The target was pre-mRNA-splicing factor 18 from Sordariomycetes.

Target sequence: MFGESHRGRLRRYRRLTTVVTAGPIPTTLRLVDEADMKVPETVPQSREERKYLFRQLASYFTMVLREWEAALAREHQQQLAQQKQGEDGSPTGQQQQQLTFASKAAISAMTSSRDNMRPLFRRFEQGDLEDDILRPMVEIVRAAQERRYVDANDGYLRLSIGKAAWPIGVTMVGIHERSAREKLHAGGERSHIMGDEVTRKYLQSIKRCLTFAQVRWPPEDIRQLMG

Starting minibinder sequence: SSRRERITRLIVRRRRRQLARLYRKLGDKLSGKNKKKLQQAKEIFDEFLKNRSYSILTGANIAFDAFDDIEDDLPDDVRELYFRLLRRR

A model of the two together, with the target as the first chain:
């Protein structure tokens, strides 16, 4: 069940219920039907299969974001209906105009997540998403499509940790340990992918999509509910 | 449904436990502003567990907004500890 948006959108209540959405992320890709969205277990090697994978990924995220937006809209409508239902000494039209702080934040989170994913859709269109990102993304999406949200979330967390050395390896003991740490820092010419703001923001948006997905498509195995 | 409601409350309880762990383990490494964000997120989850009128995804998203802000501000070695703590069950 989802709450509603920030205050500015609250003042536009009727417009929210009839007009609201910025719609899906625009894309030049021909999206695929839900029956065809399930990504392969690994990134395919052929150029044509990779192009299809990008269509599958774009279609999946488009569906999740659409479902998320629709769920928030339904929750908003139900909340307003409950306010009207309290006619027996009940609230005035002022209650119709006010969304809770939580509802405002929820709509803001969905819209920012959608907006932050626009650059990812450009990468899908261009076919230039590097394997260091694409491979974990496929693992995450496949796990989510199979409702294995603990596995999907773990994929995000592994991606976020990267290969950085253990910071506690520095003991102030000797040159050898300092030298090893210096090599790891110097070898960081391939900066951590989460160091790039655009990349970090759309990966964080995928994490938020997982939070929504586990509510919308709950797993049969409750051990797969991510924390 | 009753099943969906039980699942949703379980998610919120697990996320609240994550927040408490992060506050305990990282509190000394966070700015006062970021500590306040975690405390506010905890209060929102407490409110959701007590009051069934809120969407659980709404509460989760508010807590993740706070974590995203913290993630952007952390030094690399603290950020790594943060993510490792989130991987623990």

All structures were modeled rather than measured, so every effect on binding is a prediction.

In round 1, the binder substitution Asp72Glu probably did not alter affinity, according to the model. Asp72, in helix 3, had formed salt bridges with target Arg200 and Lys201. The longer glutamate preserved the negative charge but, in a shifted pose, paired only with Lys201. The starting sequence remained the working design.

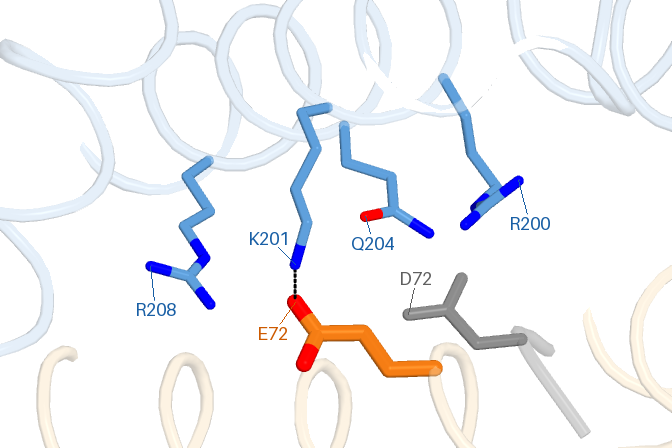
Asp72Glu is shown with the old side chain in gray, the new one in orange, and target Arg200, Lys201, Gln204 and Arg208 in blue. Dashes in these pictures mark polar contacts in a single prediction; the text counts only contacts that most of the models share.

Round 2 combined Arg15Gln and Asp65Ser, with no appreciable effect on predicted binding. In helix 1, glutamine stayed against target Gly227 but gave up the arginine's hydrogen bonds to that residue's backbone and to target Thr211. In helix 3, serine lost the salt bridge to target Arg208, a loss perhaps cushioned by the neighboring binder Asp68. Neither substitution was kept.

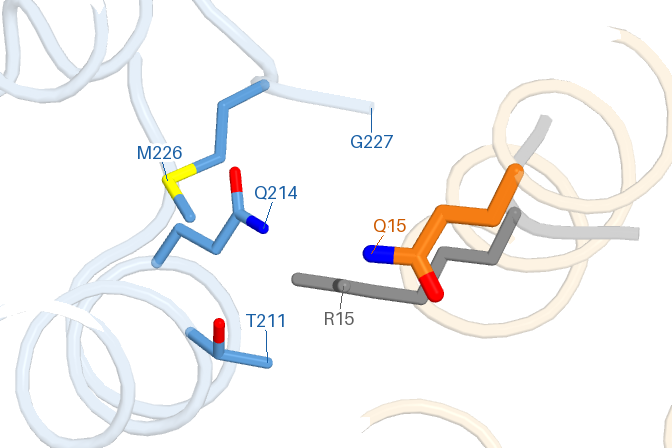
Arg15Gln is shown with target Thr211, Gln214, Met226 and Gly227.

The Arg3His and Glu80Tyr variant of round 3 was similar to the working design in predicted affinity and was set aside. In helix 1, histidine lay against target Pro218, replacing a hydrogen bond to the backbone of target Pro219. In helix 4, tyrosine packed against target Ile161, which glutamate had only grazed. Losses elsewhere, including the hydrogen bond from binder Arg15 to target Thr211, may have offset the added packing.

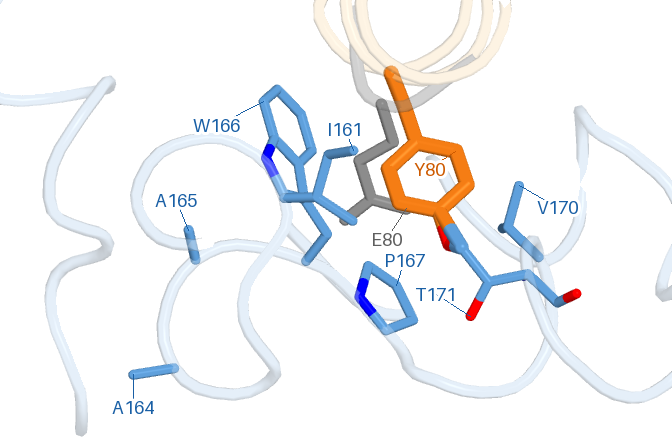
Glu80Tyr is shown with target residues including Ile161, Trp166 and Val170.

Per the model, Phe64Leu in round 4 probably left affinity unchanged. The helix 3 phenylalanine had rested on target Thr211, and leucine maintained that contact while also reaching target Arg208. An aromatic ring therefore seemed unnecessary here, although the substitution was not adopted.

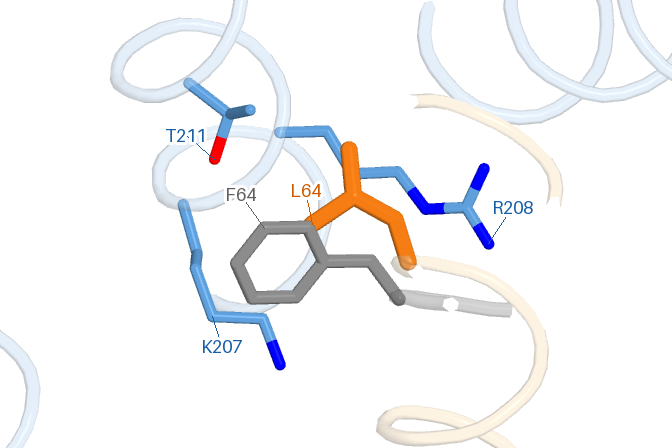
Phe64Leu is shown with target Lys207, Arg208 and Thr211.

Round 5 paired Glu71Asp with Leu86Ile and was unfavorable for predicted binding. Shortening the helix 3 acid by one methylene removed its hydrogen bond to target Gln204 and its salt bridge to target Lys207. In helix 4, the β-branched isoleucine only brushed target Leu157, where leucine had packed. Both conservative changes apparently cost reach, but their effects could not be separated, and the pair was discarded.

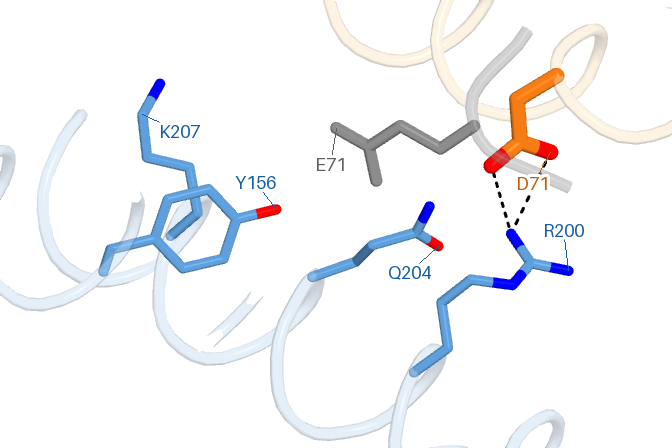
Glu71Asp is shown with target Tyr156, Arg200, Gln204 and Lys207.

The Arg84Glu variant of round 6 had about the same computed affinity as the working design, which was retained. Both side chains leaned on target Ile161 from helix 4. Tolerance of the reversal suggested that charge mattered little at this nonpolar contact.

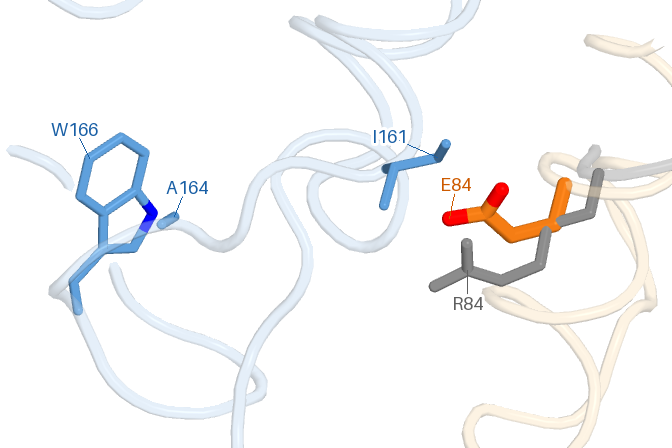
Arg84Glu is shown with target Ile161, Ala164 and Trp166.

In round 7, Ser55Arg and Arg89Gly together probably made no difference to modeled affinity. Serine, in the loop before helix 3, had lacked a stable partner, whereas arginine lay against target Glu75, Gln79 and Leu99. At the binder's C terminus, glycine forfeited the contact with target Val150. The gain and loss may have canceled, or both may have been minor, and neither substitution was carried forward.

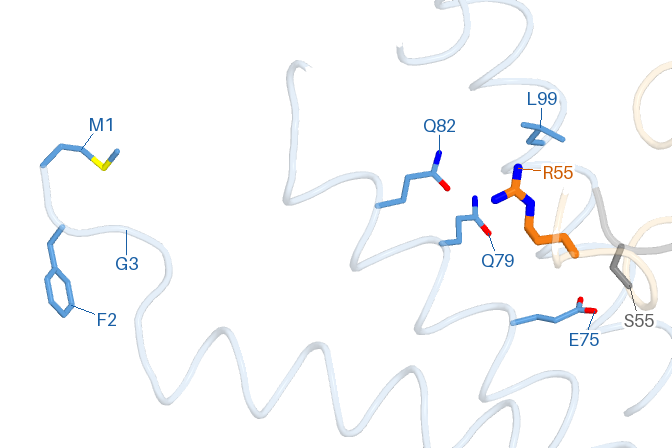
Ser55Arg is shown with target residues including Glu75, Gln79 and Leu99.

Round 8 tested Arg3Leu with Arg15Gln, a combination predicted to be neutral. Leucine lost the hydrogen bond to the target Pro219 backbone and scarcely reached target Pro218, while glutamine again kept only the packing against target Gly227. The hydrogen bonds of these two helix 1 arginines thus appeared dispensable. The working design was unchanged.

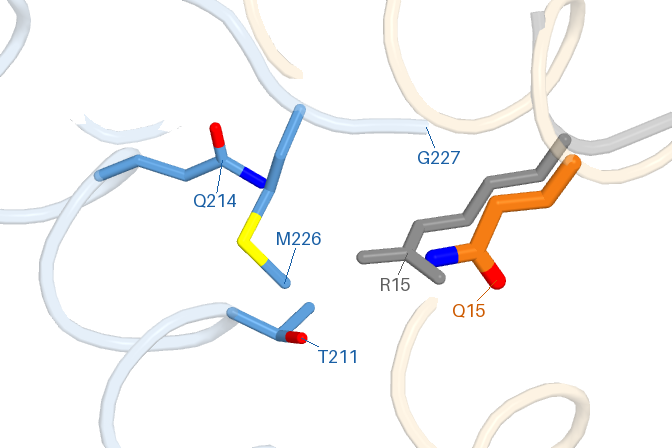
Arg15Gln is shown beside target Thr211, Gln214, Met226 and Gly227.

The Phe83Ser variant of round 9 had lower predicted affinity than the working design and was rejected. The helix 4 phenylalanine had covered target Ser160 and Ile161, but the small, polar serine made only a glancing contact with target Glu177. The pose moved, and binder Glu71 and Asp72 lost their respective links to target Gln204 and Arg200. This single substitution suggested that hydrophobic bulk at position 83 helped to seat the binder.

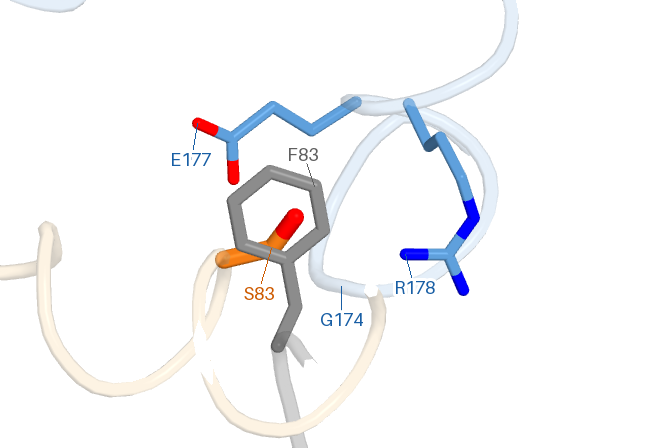
Phe83Ser is shown with target Gly174, Glu177 and Arg178, with the old binder superimposed on the new pose.

According to the model, Arg84Tyr in round 10 probably did not change affinity. Tyrosine exchanged the contact with target Ile161 for packing against target Trp166 and Val170, while binder Arg15 lost its hydrogen bond to target Thr211. Basic, acidic and aromatic residues had now performed alike at position 84, and arginine stayed.

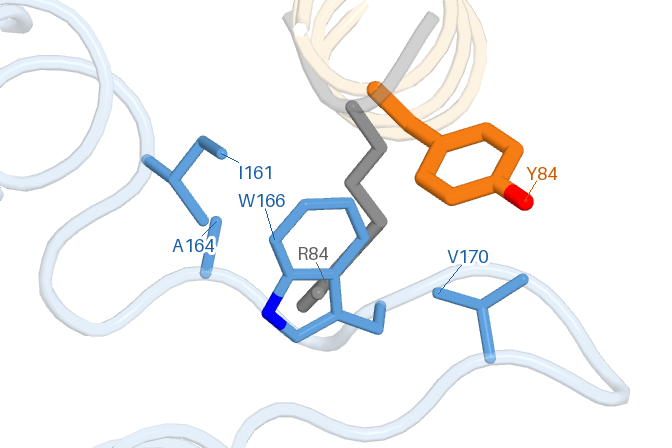
Arg84Tyr is shown with target Ile161, Ala164, Trp166 and Val170.

Round 11 introduced Asp68Ser and Leu86Val, which were computed to be unfavorable for binding. In helix 3, Asp68 had touched target Gln204 and formed salt bridges with target Lys207 and Arg208; serine offered only a hydrogen bond to Arg208. The shorter valine no longer reached target Leu157. Both variants that changed binder Leu86 had now fared worse, hinting that its packing mattered, though neither isolated it. The pair was dropped.

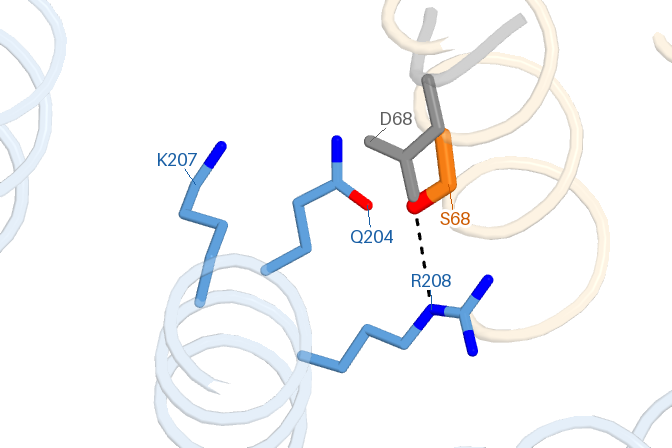
Asp68Ser is shown with target Gln204, Lys207 and Arg208.

The Asp76Pro variant of round 12 had higher predicted affinity than the working design and replaced it. Neither residue at this helix 4 position made a lasting contact with the target, so direct interactions did not explain the gain. Proline restricts the backbone and may have adjusted how the helices were presented. In the shifted pose, binder Leu57 gained packing against target Ala71 and Glu75, and binder Ile11 against target Gly227.

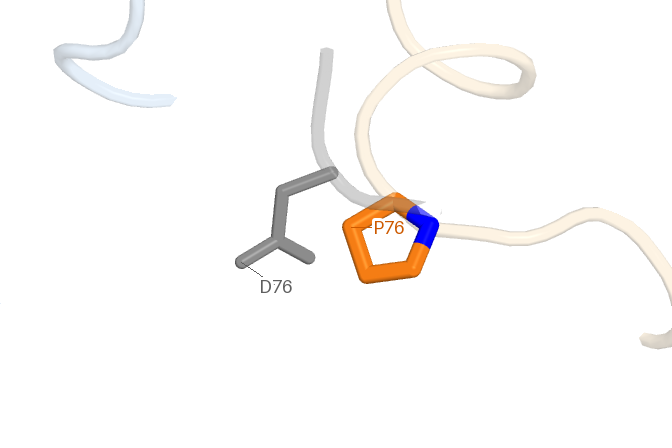
Asp76Pro is shown with no target residue near enough to be drawn.

In round 13, Asp65Ala with Asp68Gln probably lowered affinity by a large margin, per the model. Both aspartates had paired with target Arg208, and Asp68 also with target Lys207. Alanine merely skimmed target Ala109, while glutamine packed against and hydrogen bonded to Arg208 without balancing its charge. Because losing Asp65 had been tolerated in round 2, removing both acids at once was a plausible cause. The Asp76Pro design was retained.

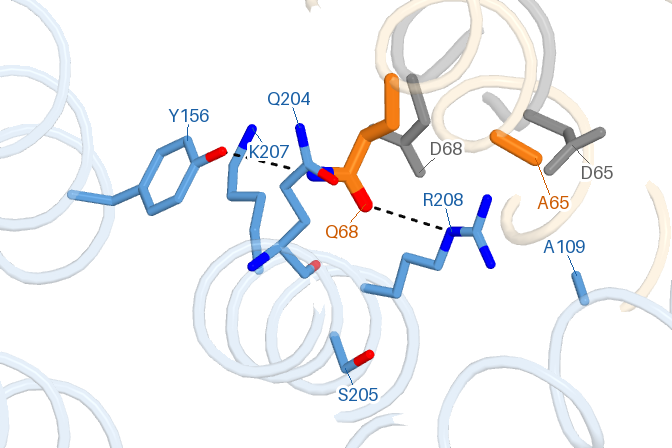
Asp65Ala and Asp68Gln are shown with target residues including Ala109, Gln204, Lys207 and Arg208.

Round 14 combined Phe64Gln and Asp68Asn, which were favorable for predicted binding and entered the working design. Glutamine packed against target Arg208 instead of Thr211. Asparagine stayed against target Gln204 but surrendered the salt bridges to target Lys207 and Arg208, and binder Thr58 lost its hydrogen bonding to target Glu75. These contacts did not account for the improvement, and neither substitution could be credited alone. Unlike in round 13, however, binder Asp65 remained, consistent with one acidic partner being enough for Arg208.

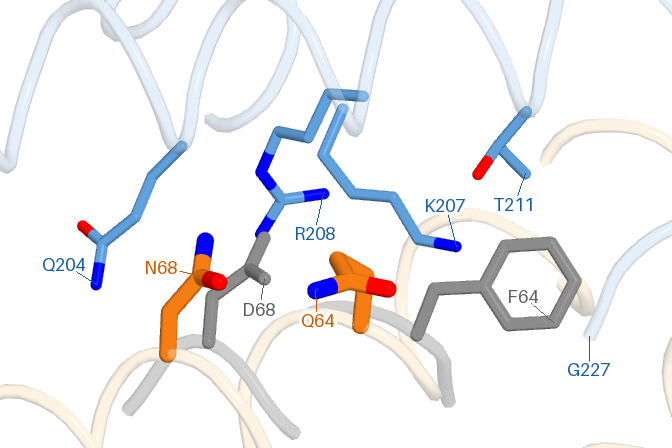
Phe64Gln and Asp68Asn are shown with target Gln204, Lys207, Arg208, Thr211 and Gly227.

The Arg4Glu variant of round 15 resembled the working design in predicted affinity and was not kept. In helix 1, Arg4 had placed its positive charge near target Arg216. Glutamate removed that pairing and rested on target Val215, so the neutral result suggested that any repulsion had been mild.

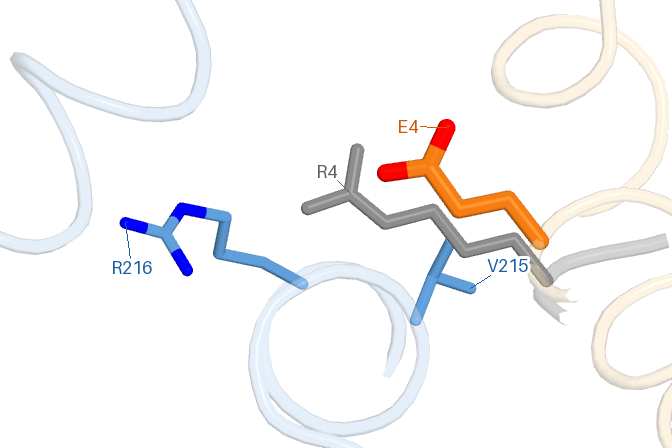
Arg4Glu is shown with target Val215 and Arg216.

In round 16, the model indicated that Ile56Pro with Arg87Gly probably raised affinity. Position 56, at the start of helix 3, made only marginal contact with target Glu75 before and after. In helix 4, glycine gave up a salt bridge to target Asp154 and packing against target Leu157 and Arg158, but also removed a positive charge from beside Arg158. Relief of that repulsion, or proline's suitability for the first turn of a helix, may have contributed. Both substitutions were carried forward, their separate effects unresolved.

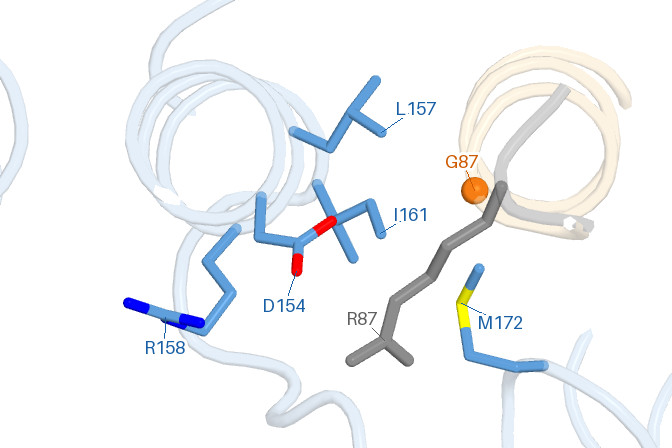
Arg87Gly is shown with target residues including Asp154, Leu157 and Arg158.

Round 17 tested Ala20Ile with Asn61Ala, a pair predicted to be unfavorable for binding. Position 20, in helix 1, had no persistent target contact with either side chain. In helix 3, alanine still touched target Ala106 but could not reproduce the asparagine's hydrogen bond to target Arg208. That loss was the more evident explanation, although an indirect effect of the isoleucine could not be excluded. Neither substitution was kept.

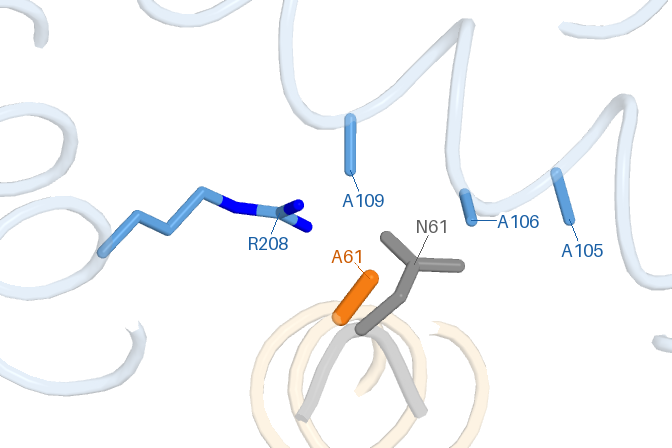
Asn61Ala is shown with target Ala105, Ala106, Ala109 and Arg208.

The best design overall was that of round 16, carrying Ile56Pro, Phe64Gln, Asp68Asn, Asp76Pro and Arg87Gly. Its predicted binding was far better than that of the starting design, and its interface was modeled with confidence.

Final sequence: SSRRERITRLIVRRRRRQLARLYRKLGDKLSGKNKKKLQQAKEIFDEFLKNRSYSPLTGANIAQDAFNDIEDDLPPDVRELYFRLLGRR

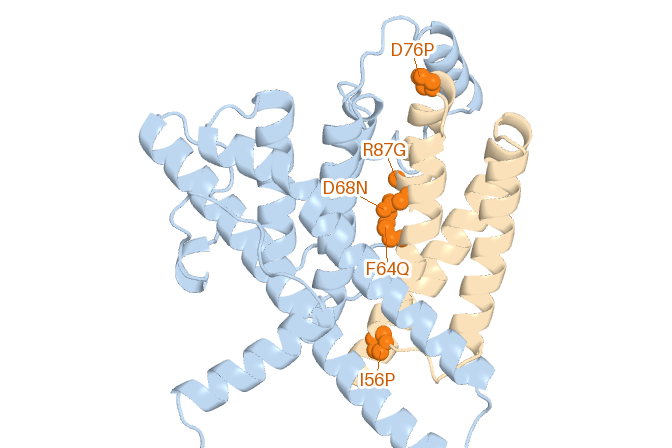
The final complex is shown with the target in pale blue, the binder in pale orange, and side chains that differ from the start as orange spheres.

Overall, the predictions favored a binder that combined nonpolar packing with a polar face toward the target's basic helix. In helix 4, they favored a bulky hydrophobic Phe83 against target Ser160, Ile161 and Met194 and, less certainly, Leu86 against target Leu157. Binder Ile7, Leu10 and Ile11 packed around target Leu225, and binder Leu57 against target Ala71, Leu72 and Phe212, although these positions were never varied. Along helix 3, the preferred arrangement gave target Arg208 an acid at position 65, a hydrogen bond from Asn61 and packing from Gln64. It also placed binder Asn68 and Glu71 at target Gln204, and an acid at position 72 beside target Arg200 and Lys201.

The predictions further favored proline at binder position 76, and proline at 56 together with glycine at 87, despite little direct contact, while positions 3, 4, 15 and 84 tolerated the replacements tried. They argued against a small polar residue at 83 and, most strongly, against neutralizing both 65 and 68. On the weaker evidence of paired substitutions, they also disfavored β-branched residues at 86, a shorter acid at 71 and loss of the hydrogen bond at 61.